Antibody variants against a Fictibacillus L,D-TPase catalytic domain-containing protein

The target is an L,D-TPase catalytic domain-containing protein from Fictibacillus: MPAVIGKNGISPAKKEGDGKSPAGIYDIGRSFGTVKKPSGITLKYTKTDQYDYWVDDVTSKDYNKWIVYKGDPNKRWKSFERMQLEPLYHYGAVIEYNMDPIVKGDGSAIFFHVWRASDKPTAGCTATSKENVLQLLRWMDPSKKPVFIQGTEKQMKEMY

The starting antibody Fv, numbered sequentially along each chain: VH: EVQLVQSGAEVKKPGESLKISCKGSGYTSTMYAIGWVRQMPGKGLEWMGMILPELSLTRYSPSFQGQVTISADKSITTAYLQWSSLKASDTAMYYCARMKWNNGFWRFYPWGQGTLVTVSS VL: DIVMTQTPLSSPVTLGQPASISCRSSQSLLIENIHNDLSWLQQRPGQPPRLLIYKASNRASGVPDRFSGSGAGTDFTLKISRVEAEDVGVYYCMQGHKLPFTFGGGTKVEIK

Modelled complex:
Amino acid sequence: MPAVIGKNGISPAKKEGDGKSPAGIYDIGRSFGTVKKPSGITLKYTKTDQYDYWVDDVTSKDYNKWIVYKGDPNKRWKSFERMQLEPLYHYGAVIEYNMDPIVKGDGSAIFFHVWRASDKPTAGCTATSKENVLQLLRWMDPSKKPVFIQGTEKQMKEMY
Amino acid sequence: EVQLVQSGAEVKKPGESLKISCKGSGYTSTMYAIGWVRQMPGKGLEWMGMILPELSLTRYSPSFQGQVTISADKSITTAYLQWSSLKASDTAMYYCARMKWNNGFWRFYPWGQGTLVTVSS
Amino acid sequence: DIVMTQTPLSSPVTLGQPASISCRSSQSLLIENIHNDLSWLQQRPGQPPRLLIYKASNRASGVPDRFSGSGAGTDFTLKISRVEAEDVGVYYCMQGHKLPFTFGGGTKVEIK
């Protein structure tokens, strides 16, 4: 199935804003979407609302975290994503990159989500068509511990 | 909280077999390795090898290849280090550690408490 | 194999004074020219190793800020700004850049 990645390719080492997707093998975190959980999804699913943020402020203790917050986000963080308002997060899942431990500035908000178009790269996420995102989310059975594998064969051999 | 608990101290004779264990708890992630580290009495640390249970992938340091067997049982989150025939020179403290790749580095955290293996006639 | 060389082998220090430990690798530990896979471990007497520093300069959770790591490529330093009694033990550097992973020979920090 066709997919797009970060505009500067796949790398085993990255930083915030470098336009690269992370090479490696990652756990899949929560799934999410702007609508009621579609039938057939058994992953943990969050229907996003106006209080859902992903923080990418490198100066914040909340860096690279999903935060539910009812106050003014502009007073709390210098930078963040509004999870409900991003059209590409209509369906998606968290790729657990840089989360154990979180290292500030090493990259944030790495998701699997709906693409803008088949010929438009991301800033670091991995994206595909809406139909393919739904198919993958329905395929993922948390009891079978699905993982996300990204990289070239050479990268995988050198890393693992 | 992630923890590694190792099996208890062993006193053995040369030629005997032995299998020691490292049981994990508190994991929120399935993509990790369990590494084994030897510390001979009064000496430093030596990496023996690792296993990535989800991939059934085992890697050995050349110094330990063929000398020990590293294995795991995913159903109980337990890794093992095993000798078919112990030697007196195997007397050492053996540690396990969780190893996780993260953006250009392997993080060794946490460590087990250690298993003292004494091999003497 | 990447050889890790630590100096000094022993560092007796007066309480409250600084300590500095050097680690040199036989090959560069840089990955993609941005990250160094160099860790520092502490082993207190009778205890397992404890992660202090990862990626050359990042303190692990719960590690006091008197511990700091620096360096890149082949030359790395661990500093303790003011040595306390609880800092007695052996310190190891470790590389995760290339299999097999290897440790420095250790540096014993003790109170004189």
């Amino acid at each position: 199935m066709p997919a797009v990645i970060g505009k500067n390719g796949i790398s085993p080492a990255k930083k915030e804003g470098d336009g690269k997707s992370p090479a490696g093998i990652y756990d899949i975190g929560r799934s999410f979407g702007t609508v009621k959980k579609p039938s057939g999804i058994t992953l943990k699913y969050t229907k996003t609302d106006q209080y859902d943020y992903w923080v990418d402020d490198v100066t914040s203790k909340d860096y690279n975290k999903w935060i539910v917050y009812k106050g003014d986000p502009n007073k709390r963080w210098k930078s963040f994503e509004r999870m409900q308002l991003e059209p590409l997060y209509h369906y998606g899942a968290v790729i657990e990159y840089n989360m154990d431990p979180i290292v500030k500035g090493d990259g944030s908000a790495i998701f699997f989500h709906v693409w803008r178009a088949s010929d438009k790269p991301t800033a670091g996420c991995t994206a595909t068509s809406k139909e393919n995102v739904l198919q993958l989310l329905r395929w993922m059975d948390p009891s079978k511990k699905p993982v996300f594998i990204q990289g070239t064969e050479k990268q995988m051999k050198e890393m693992y | 909280e992630v923890q590694l608990v190792q099996s208890g101290a062993e006193v053995k004779k040369p030629g005997e077999s032995l299998k020691i264990s490292c049981k994990g708890s508190g994991y929120t992630s399935t993509m990790y390795a369990i590494g084994w580290v030897r510390q001979m009495p009064g000496k430093g640390l030596e990496w023996m090898g690792m296993i990535l249970p989800e991939l059934s992938l085992t890697r050995y340091s050349p110094s330990f290849q063929g000398q020990v067997t590293i294995s795991a049982d995913k159903s109980i989150t337990t890794a093992y280090l095993q000798w078919s025939s112990l030697k007196a020179s195997d007397t050492a403290m053996y540690y396990c550690a969780r190893m996780k790749w993260n953006n250009g580095f392997w993080r060794f955290y946490p460590w087990g408490q250690g298993t003292l293996v004494t091999v003497s006639s | 194999d990447i050889v890790m060389t630590q100096t000094p082998l022993s560092s007796p220090v007066t309480l409250g004074q600084p300590a500095s430990i050097s680690c040199r690798s036989s090959q560069s530990l840089l990955i993609e020219n941005i990250h160094n896979d160099l860790s520092w471990l502490q082993q207190r007497p009778g205890q397992p190793p404890r992660l202090l520093i990862y990626k050359a300069s990042n303190r692990a959770s719960g590690v006091p800020d008197r511990f700091s790591g620096s360096g890149a490529g082949t030359d790395f330093t661990l500093k303790i700004s003011r040595v306390e009694a609880e800092d007695v033990g052996v310190y190891y550097c470790m590389q995760g850049h290339k299999l097999p992973f290897t440790f420095g020979g250790g540096t014993k920090v003790e109170i004189k």

All structures and effects on binding described here come from predicted models of the complex, not from measurements.

The first variant is heavy Trp101Val + light Tyr54Ile. Trp101, in CDR-H3, rests on target Met159 and Tyr160, while framework Tyr54 lies against target Pro101 and Val103. The pair is computed to be unfavorable, and the start remains the running best. The variant has no reliable pose. Losing aromatic surface is a plausible cause, but neither swap can be singled out.

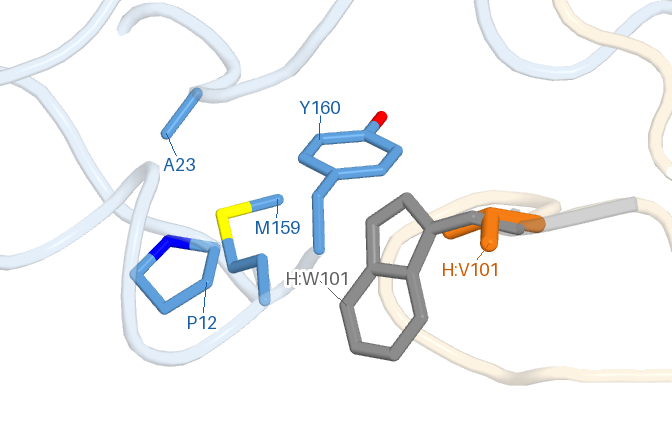
Heavy Trp101Val laid onto the earlier design's pose, with the old side chain gray, the new one orange and target Pro12, Ala23, Met159 and Tyr160 blue. The close-ups each come from a single predicted structure, whose polar contacts are dashed; only those that persist from model to model count as bonds in the text.

Heavy Trp101Tyr changes only the tryptophan that meets target Met159 and Tyr160. Computed binding stays about level, and the swap is not kept. Tyrosine touches both residues too, although light Tyr54 loses contact with target Val103. A smaller aromatic ring appears sufficient here.

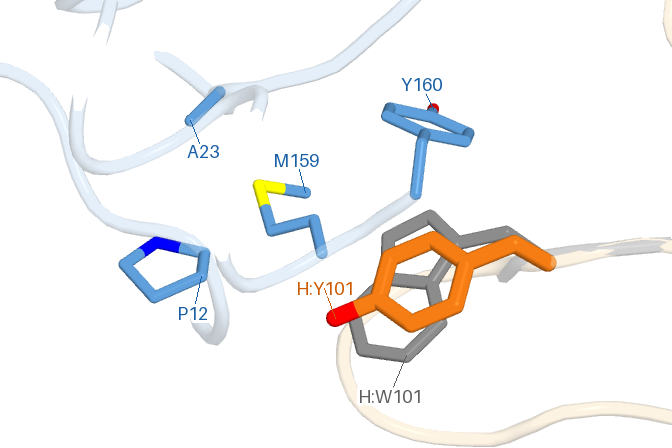
Heavy Trp101Tyr with target Pro12, Ala23, Met159 and Tyr160.

Heavy Glu54Asp + heavy Gly104Met alters a CDR-H2 glutamate that grazes target Lys145 and a CDR-H3 glycine whose backbone hydrogen-bonds to that of target Pro12. The variant is expected to reduce affinity and is set aside. Its placement is too uncertain to read contacts from. The close backbone pairing may leave no room for methionine, though the aspartate could also contribute.

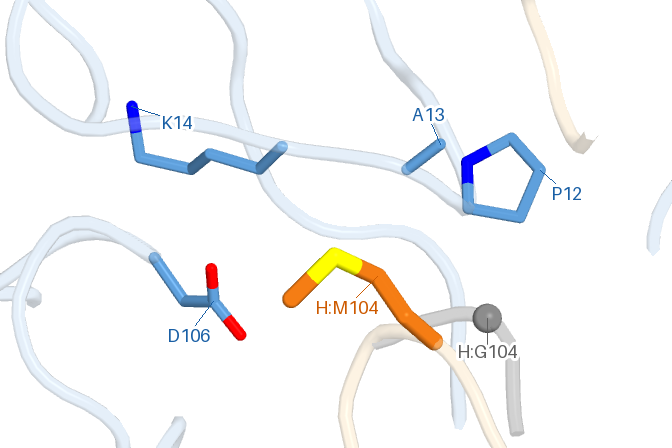
Heavy Gly104Met with target Pro12, Ala13, Lys14 and Asp106.

Light Glu32Met replaces a CDR-L1 residue lying against Pro12 and Ala13 in a target loop. Computed binding goes down, so glutamate stays. No dependable pose emerges, and the old contacts, which include no salt bridge, do not explain the preference.

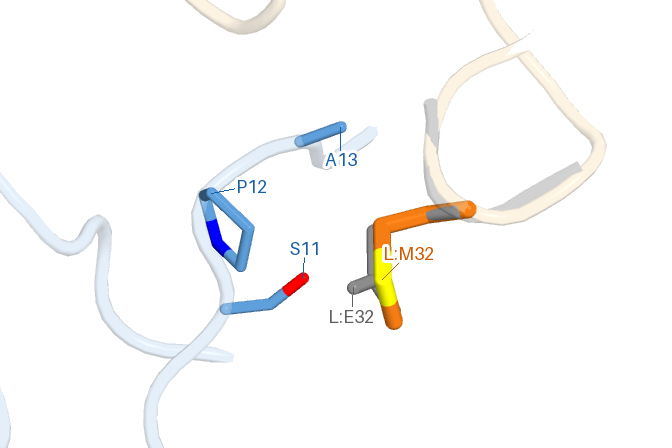
Light Glu32Met with target Ser11, Pro12 and Ala13.

Heavy Met31Ala shortens a CDR-H1 side chain that touches target Ile25 and Val147. The swap is computed to be strongly favorable, and this variant becomes the running best. Alanine sits against target strand residues Ile25 and Tyr26 and the adjoining Asp27, to which its backbone hydrogen-bonds. Heavy Thr30 gains a hydrogen bond to the backbone of target Lys145, and heavy Arg59 gains packing against target Tyr160, while heavy Leu55 leaves target Ile25. The small side chain probably lets CDR-H1 settle closer to the strand.

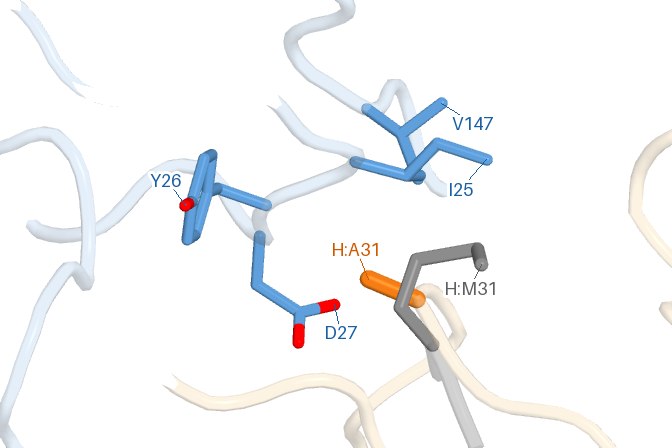
Heavy Met31Ala with target Ile25, Tyr26, Asp27 and Val147.

Heavy Asn103Gln lengthens a CDR-H3 amide by one carbon. The asparagine touches target Ala13, Lys14 and Tyr97, and hydrogen-bonds to the target's Lys14 backbone, Tyr97 and Asp106. Computed binding goes down, and the swap is dropped. Glutamine bonds instead to target Tyr26 and the backbones of Ser11 and Pro12, while touching Pro12, Ala13 and Tyr97. Heavy Trp101 also gains a bond to the target Pro12 backbone. The longer amide seems to fit the original polar site poorly, and its new bonds apparently do not compensate.

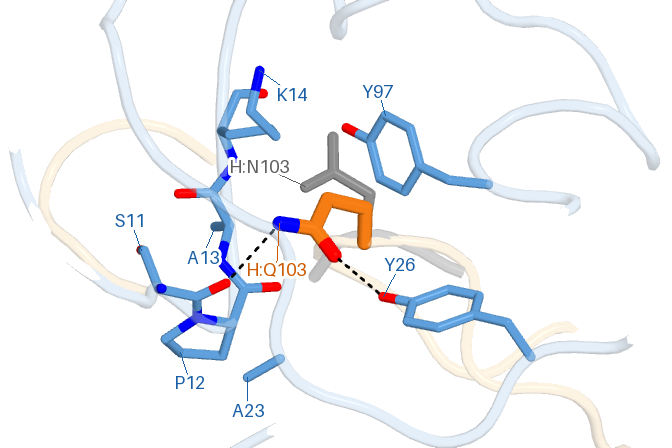
Heavy Asn103Gln with target Ser11, Pro12, Ala13, Lys14, Tyr26 and Tyr97.

Heavy Ser29Thr adds a methyl group to a CDR-H1 serine that hydrogen-bonds to target Asp27. Predicted affinity is essentially unchanged, and serine is retained. Threonine rests against the same aspartate without the bond, suggesting that the bond is dispensable or that packing offsets its loss.

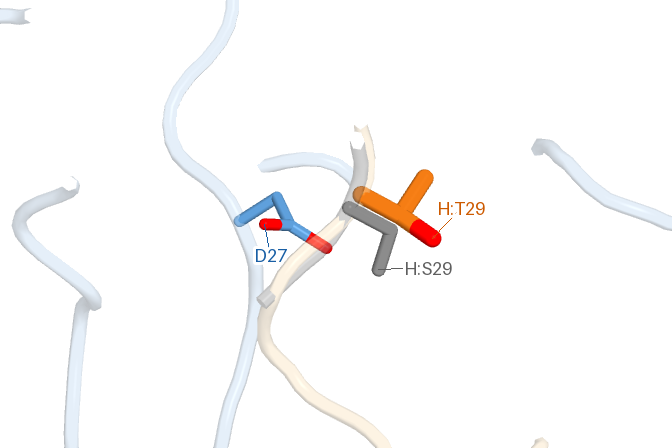
Heavy Ser29Thr with target Asp27.

Heavy Arg107His replaces a CDR-H3 arginine that forms a salt bridge with target Asp100, hydrogen-bonds to its backbone and leans on target Pro101. The swap is computed to be neutral and is not carried forward. Histidine keeps only the proline contact, so this salt bridge probably contributes little.

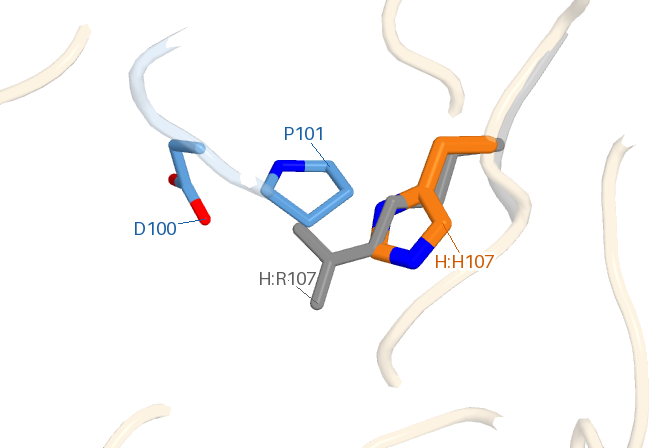
Heavy Arg107His with target Asp100 and Pro101.

Heavy Trp101Leu + heavy Trp106Pro exchanges two CDR-H3 tryptophans. In the running best, the first touches target Pro12, Met159 and Tyr160, and the second also meets Tyr160. The pair is expected to reduce affinity sharply and is discarded. The variant cannot be placed with confidence. Removing both rings may strip the packing around target Tyr160, and proline may distort the antibody loop, but these effects cannot be separated.

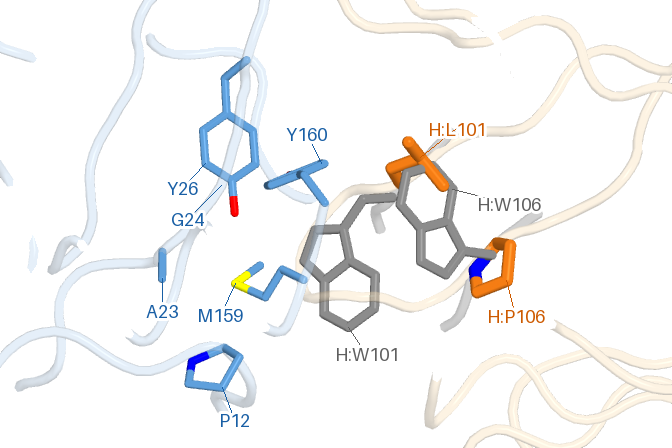
Heavy Trp101Leu + heavy Trp106Pro with target Pro12, Tyr26, Met159 and Tyr160.

Heavy Ala31Tyr puts an aromatic ring where alanine meets target Ile25, Tyr26 and Asp27 and bonds to the last through its backbone. Computed binding goes down steeply, so alanine stays. There is no trustworthy pose to inspect. With alanine well ahead of both methionine and tyrosine, limited space against the target strand is the likely explanation.

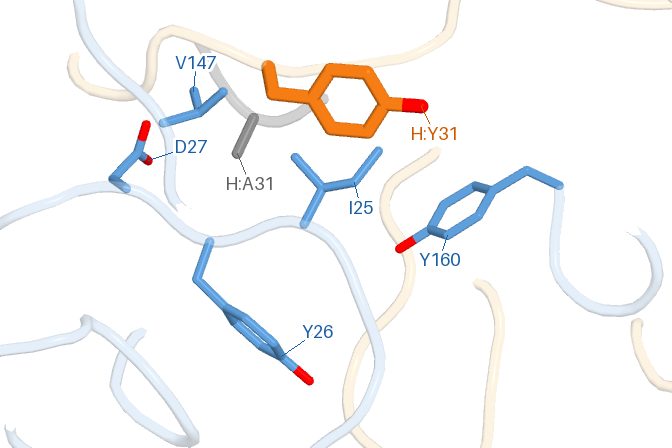
Heavy Ala31Tyr with target Ile25, Tyr26, Asp27, Val147 and Tyr160.

Heavy Leu52Val + heavy Arg98Ser changes a CDR-H2 leucine resting on target Tyr160 and a CDR-H3 arginine salt-bridged to target Asp100. The combination is computed to be unfavorable, and the running best stands. Valine only brushes target Ile25 and Tyr160, and serine makes no consistent contact. Heavy Leu55 now reaches both of those target residues, and heavy Leu57 reaches the tyrosine. The cost could lie in the lost leucine packing, the lost salt bridge or both.

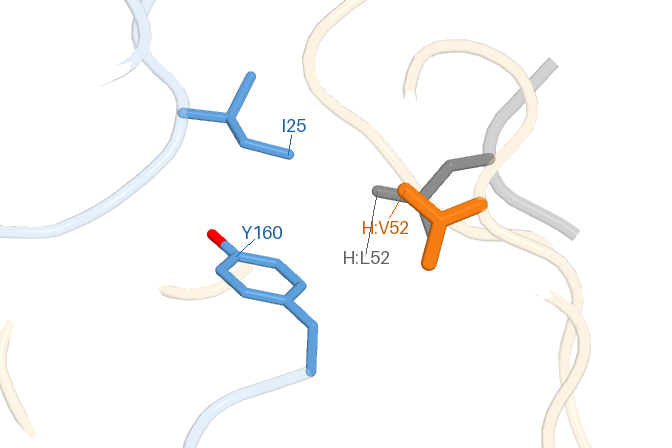
Heavy Leu52Val with target Ile25 and Tyr160.

Light His35Val + light Leu99Pro spans CDR-L1 and CDR-L3. The histidine touches target Ala13 and Lys15 and hydrogen-bonds to the Lys14 backbone, while the leucine scarcely reaches target Tyr160. Together the swaps are expected to enhance affinity, and both enter the running best. Valine keeps only the Ala13 contact, and proline skims target Glu158, Met159 and Tyr160.

Elsewhere in this variant, heavy Trp101 and Trp106 gain hydrogen bonds to the backbones of target Ala23 and Met159, respectively, and heavy Glu54 settles against target Lys145. Heavy Thr30 and Arg107 lose their bonds to the target backbone, and heavy Arg59 loses its packing against target Tyr160. The benefit may come from a shift in how the whole antibody sits, and neither swap can take the credit alone.

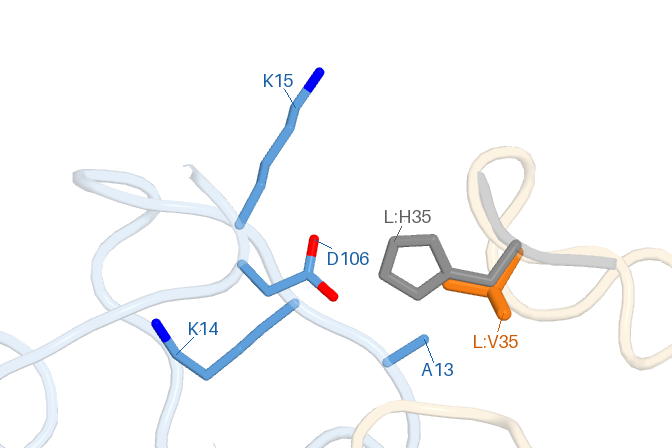
Light His35Val with target Ala13, Lys14, Lys15 and Asp106.

Heavy Glu54Val replaces the CDR-H2 glutamate that now lies against target Lys145. Computed binding goes up, making this variant the running best. Valine keeps that contact and adds target Val147. The glutamate formed no salt bridge with the lysine, so a nonpolar group probably better suits the lysine's hydrocarbon stem and the nearby target valine.

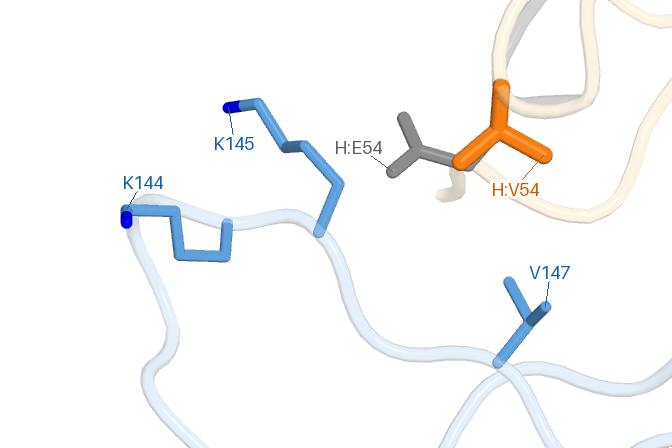
Heavy Glu54Val with target Lys144, Lys145 and Val147.

Heavy Met50Tyr + heavy Asn102Tyr introduces two rings. Met50, in CDR-H2, touches target Tyr160, while Asn102, in CDR-H3, has only glancing contact with target Pro12, Tyr26, Asp100 and Pro101. The variant is expected to reduce affinity and is not kept. Heavy Tyr50 hydrogen-bonds to the target Tyr160 backbone, and heavy Tyr102 just grazes target Pro101. CDR-H2 gains packing against target Ile25 and Tyr160, but target Asp27 loses a hydrogen bond from heavy Thr30 and both its bond and its packing with heavy Ala31. The added bulk may tip CDR-H1 away, though which ring would be responsible is unclear.

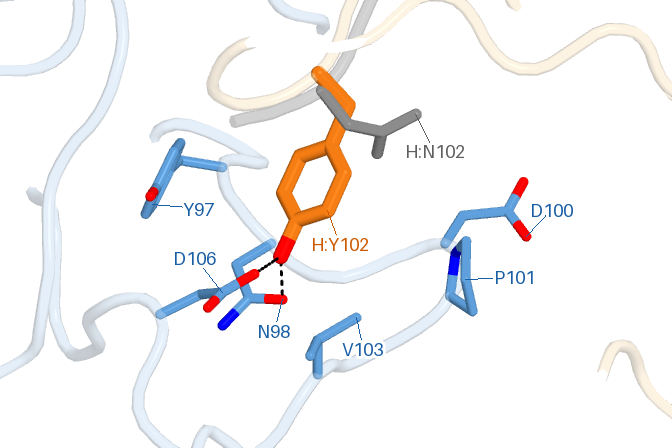
Heavy Asn102Tyr with target Tyr97, Asp100, Pro101, Val103 and Asp106.

Heavy Thr30Glu changes a CDR-H1 threonine that touches target Lys145 and hydrogen-bonds to target Asp27 through both backbone and side chain. Computed binding holds about steady, and threonine remains. Glutamate keeps the backbone bond and the lysine contact, trading the side-chain bond for a salt bridge with that lysine. Heavy Lys100 also gains contact with target Asp100. The gains and the loss appear to cancel.

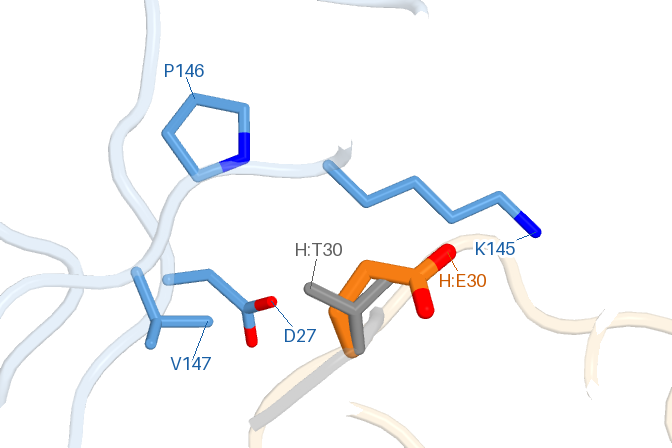
Heavy Thr30Glu with target Asp27, Lys145, Pro146 and Val147.

The best design overall carries heavy Met31Ala + heavy Glu54Val + light His35Val + light Leu99Pro. Its computed binding is far better than that of the start, and its interface is predicted with confidence.

Its sequence: VH: EVQLVQSGAEVKKPGESLKISCKGSGYTSTAYAIGWVRQMPGKGLEWMGMILPVLSLTRYSPSFQGQVTISADKSITTAYLQWSSLKASDTAMYYCARMKWNNGFWRFYPWGQGTLVTVSS VL: DIVMTQTPLSSPVTLGQPASISCRSSQSLLIENIVNDLSWLQQRPGQPPRLLIYKASNRASGVPDRFSGSGAGTDFTLKISRVEAEDVGVYYCMQGHKPPFTFGGGTKVEIK

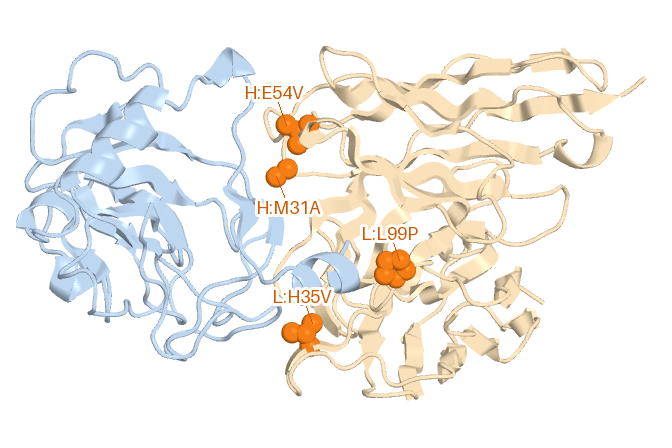
The whole final complex, with the target pale blue, the antibody pale orange and the side chains that differ from the start as orange spheres.

The predictions favor a binder that holds CDR-H1 close to target Ile25, Tyr26 and Asp27. The clearest preference is for a small side chain at heavy position 31, with alanine far ahead of methionine or tyrosine. In the final model, heavy Ser29, Thr30 and Ala31 hydrogen-bond to target Asp27, and heavy Lys100 forms a salt bridge with it. At heavy position 54, nonpolar valine is favored over glutamate against target Lys145 and Val147.

Around target Met159 and Tyr160, the models favor keeping aromatic and other hydrophobic side chains: heavy Trp101 and Trp106, supported by heavy Met50 and Leu52. Tyrosine serves about as well at heavy position 101 in the starting design. Along target Pro12 to Lys15, the predictions favor the short amide of heavy Asn103, glutamate at light position 32 and probably glycine at heavy position 104. Light Val35 and Pro99 are supported only as a pair.

The predictions argue against bulk at heavy position 31, a longer amide at heavy 103 and methionine at light 32. Among paired swaps, they disfavor removing both CDR-H3 tryptophans, making heavy 101 and light 54 aliphatic, shortening heavy Leu52 and Arg98, and placing tyrosines at heavy 50 and 102. Salt bridges alone are a weak guide, since neither losing one at heavy 107 nor adding one at heavy 30 appreciably moves computed binding.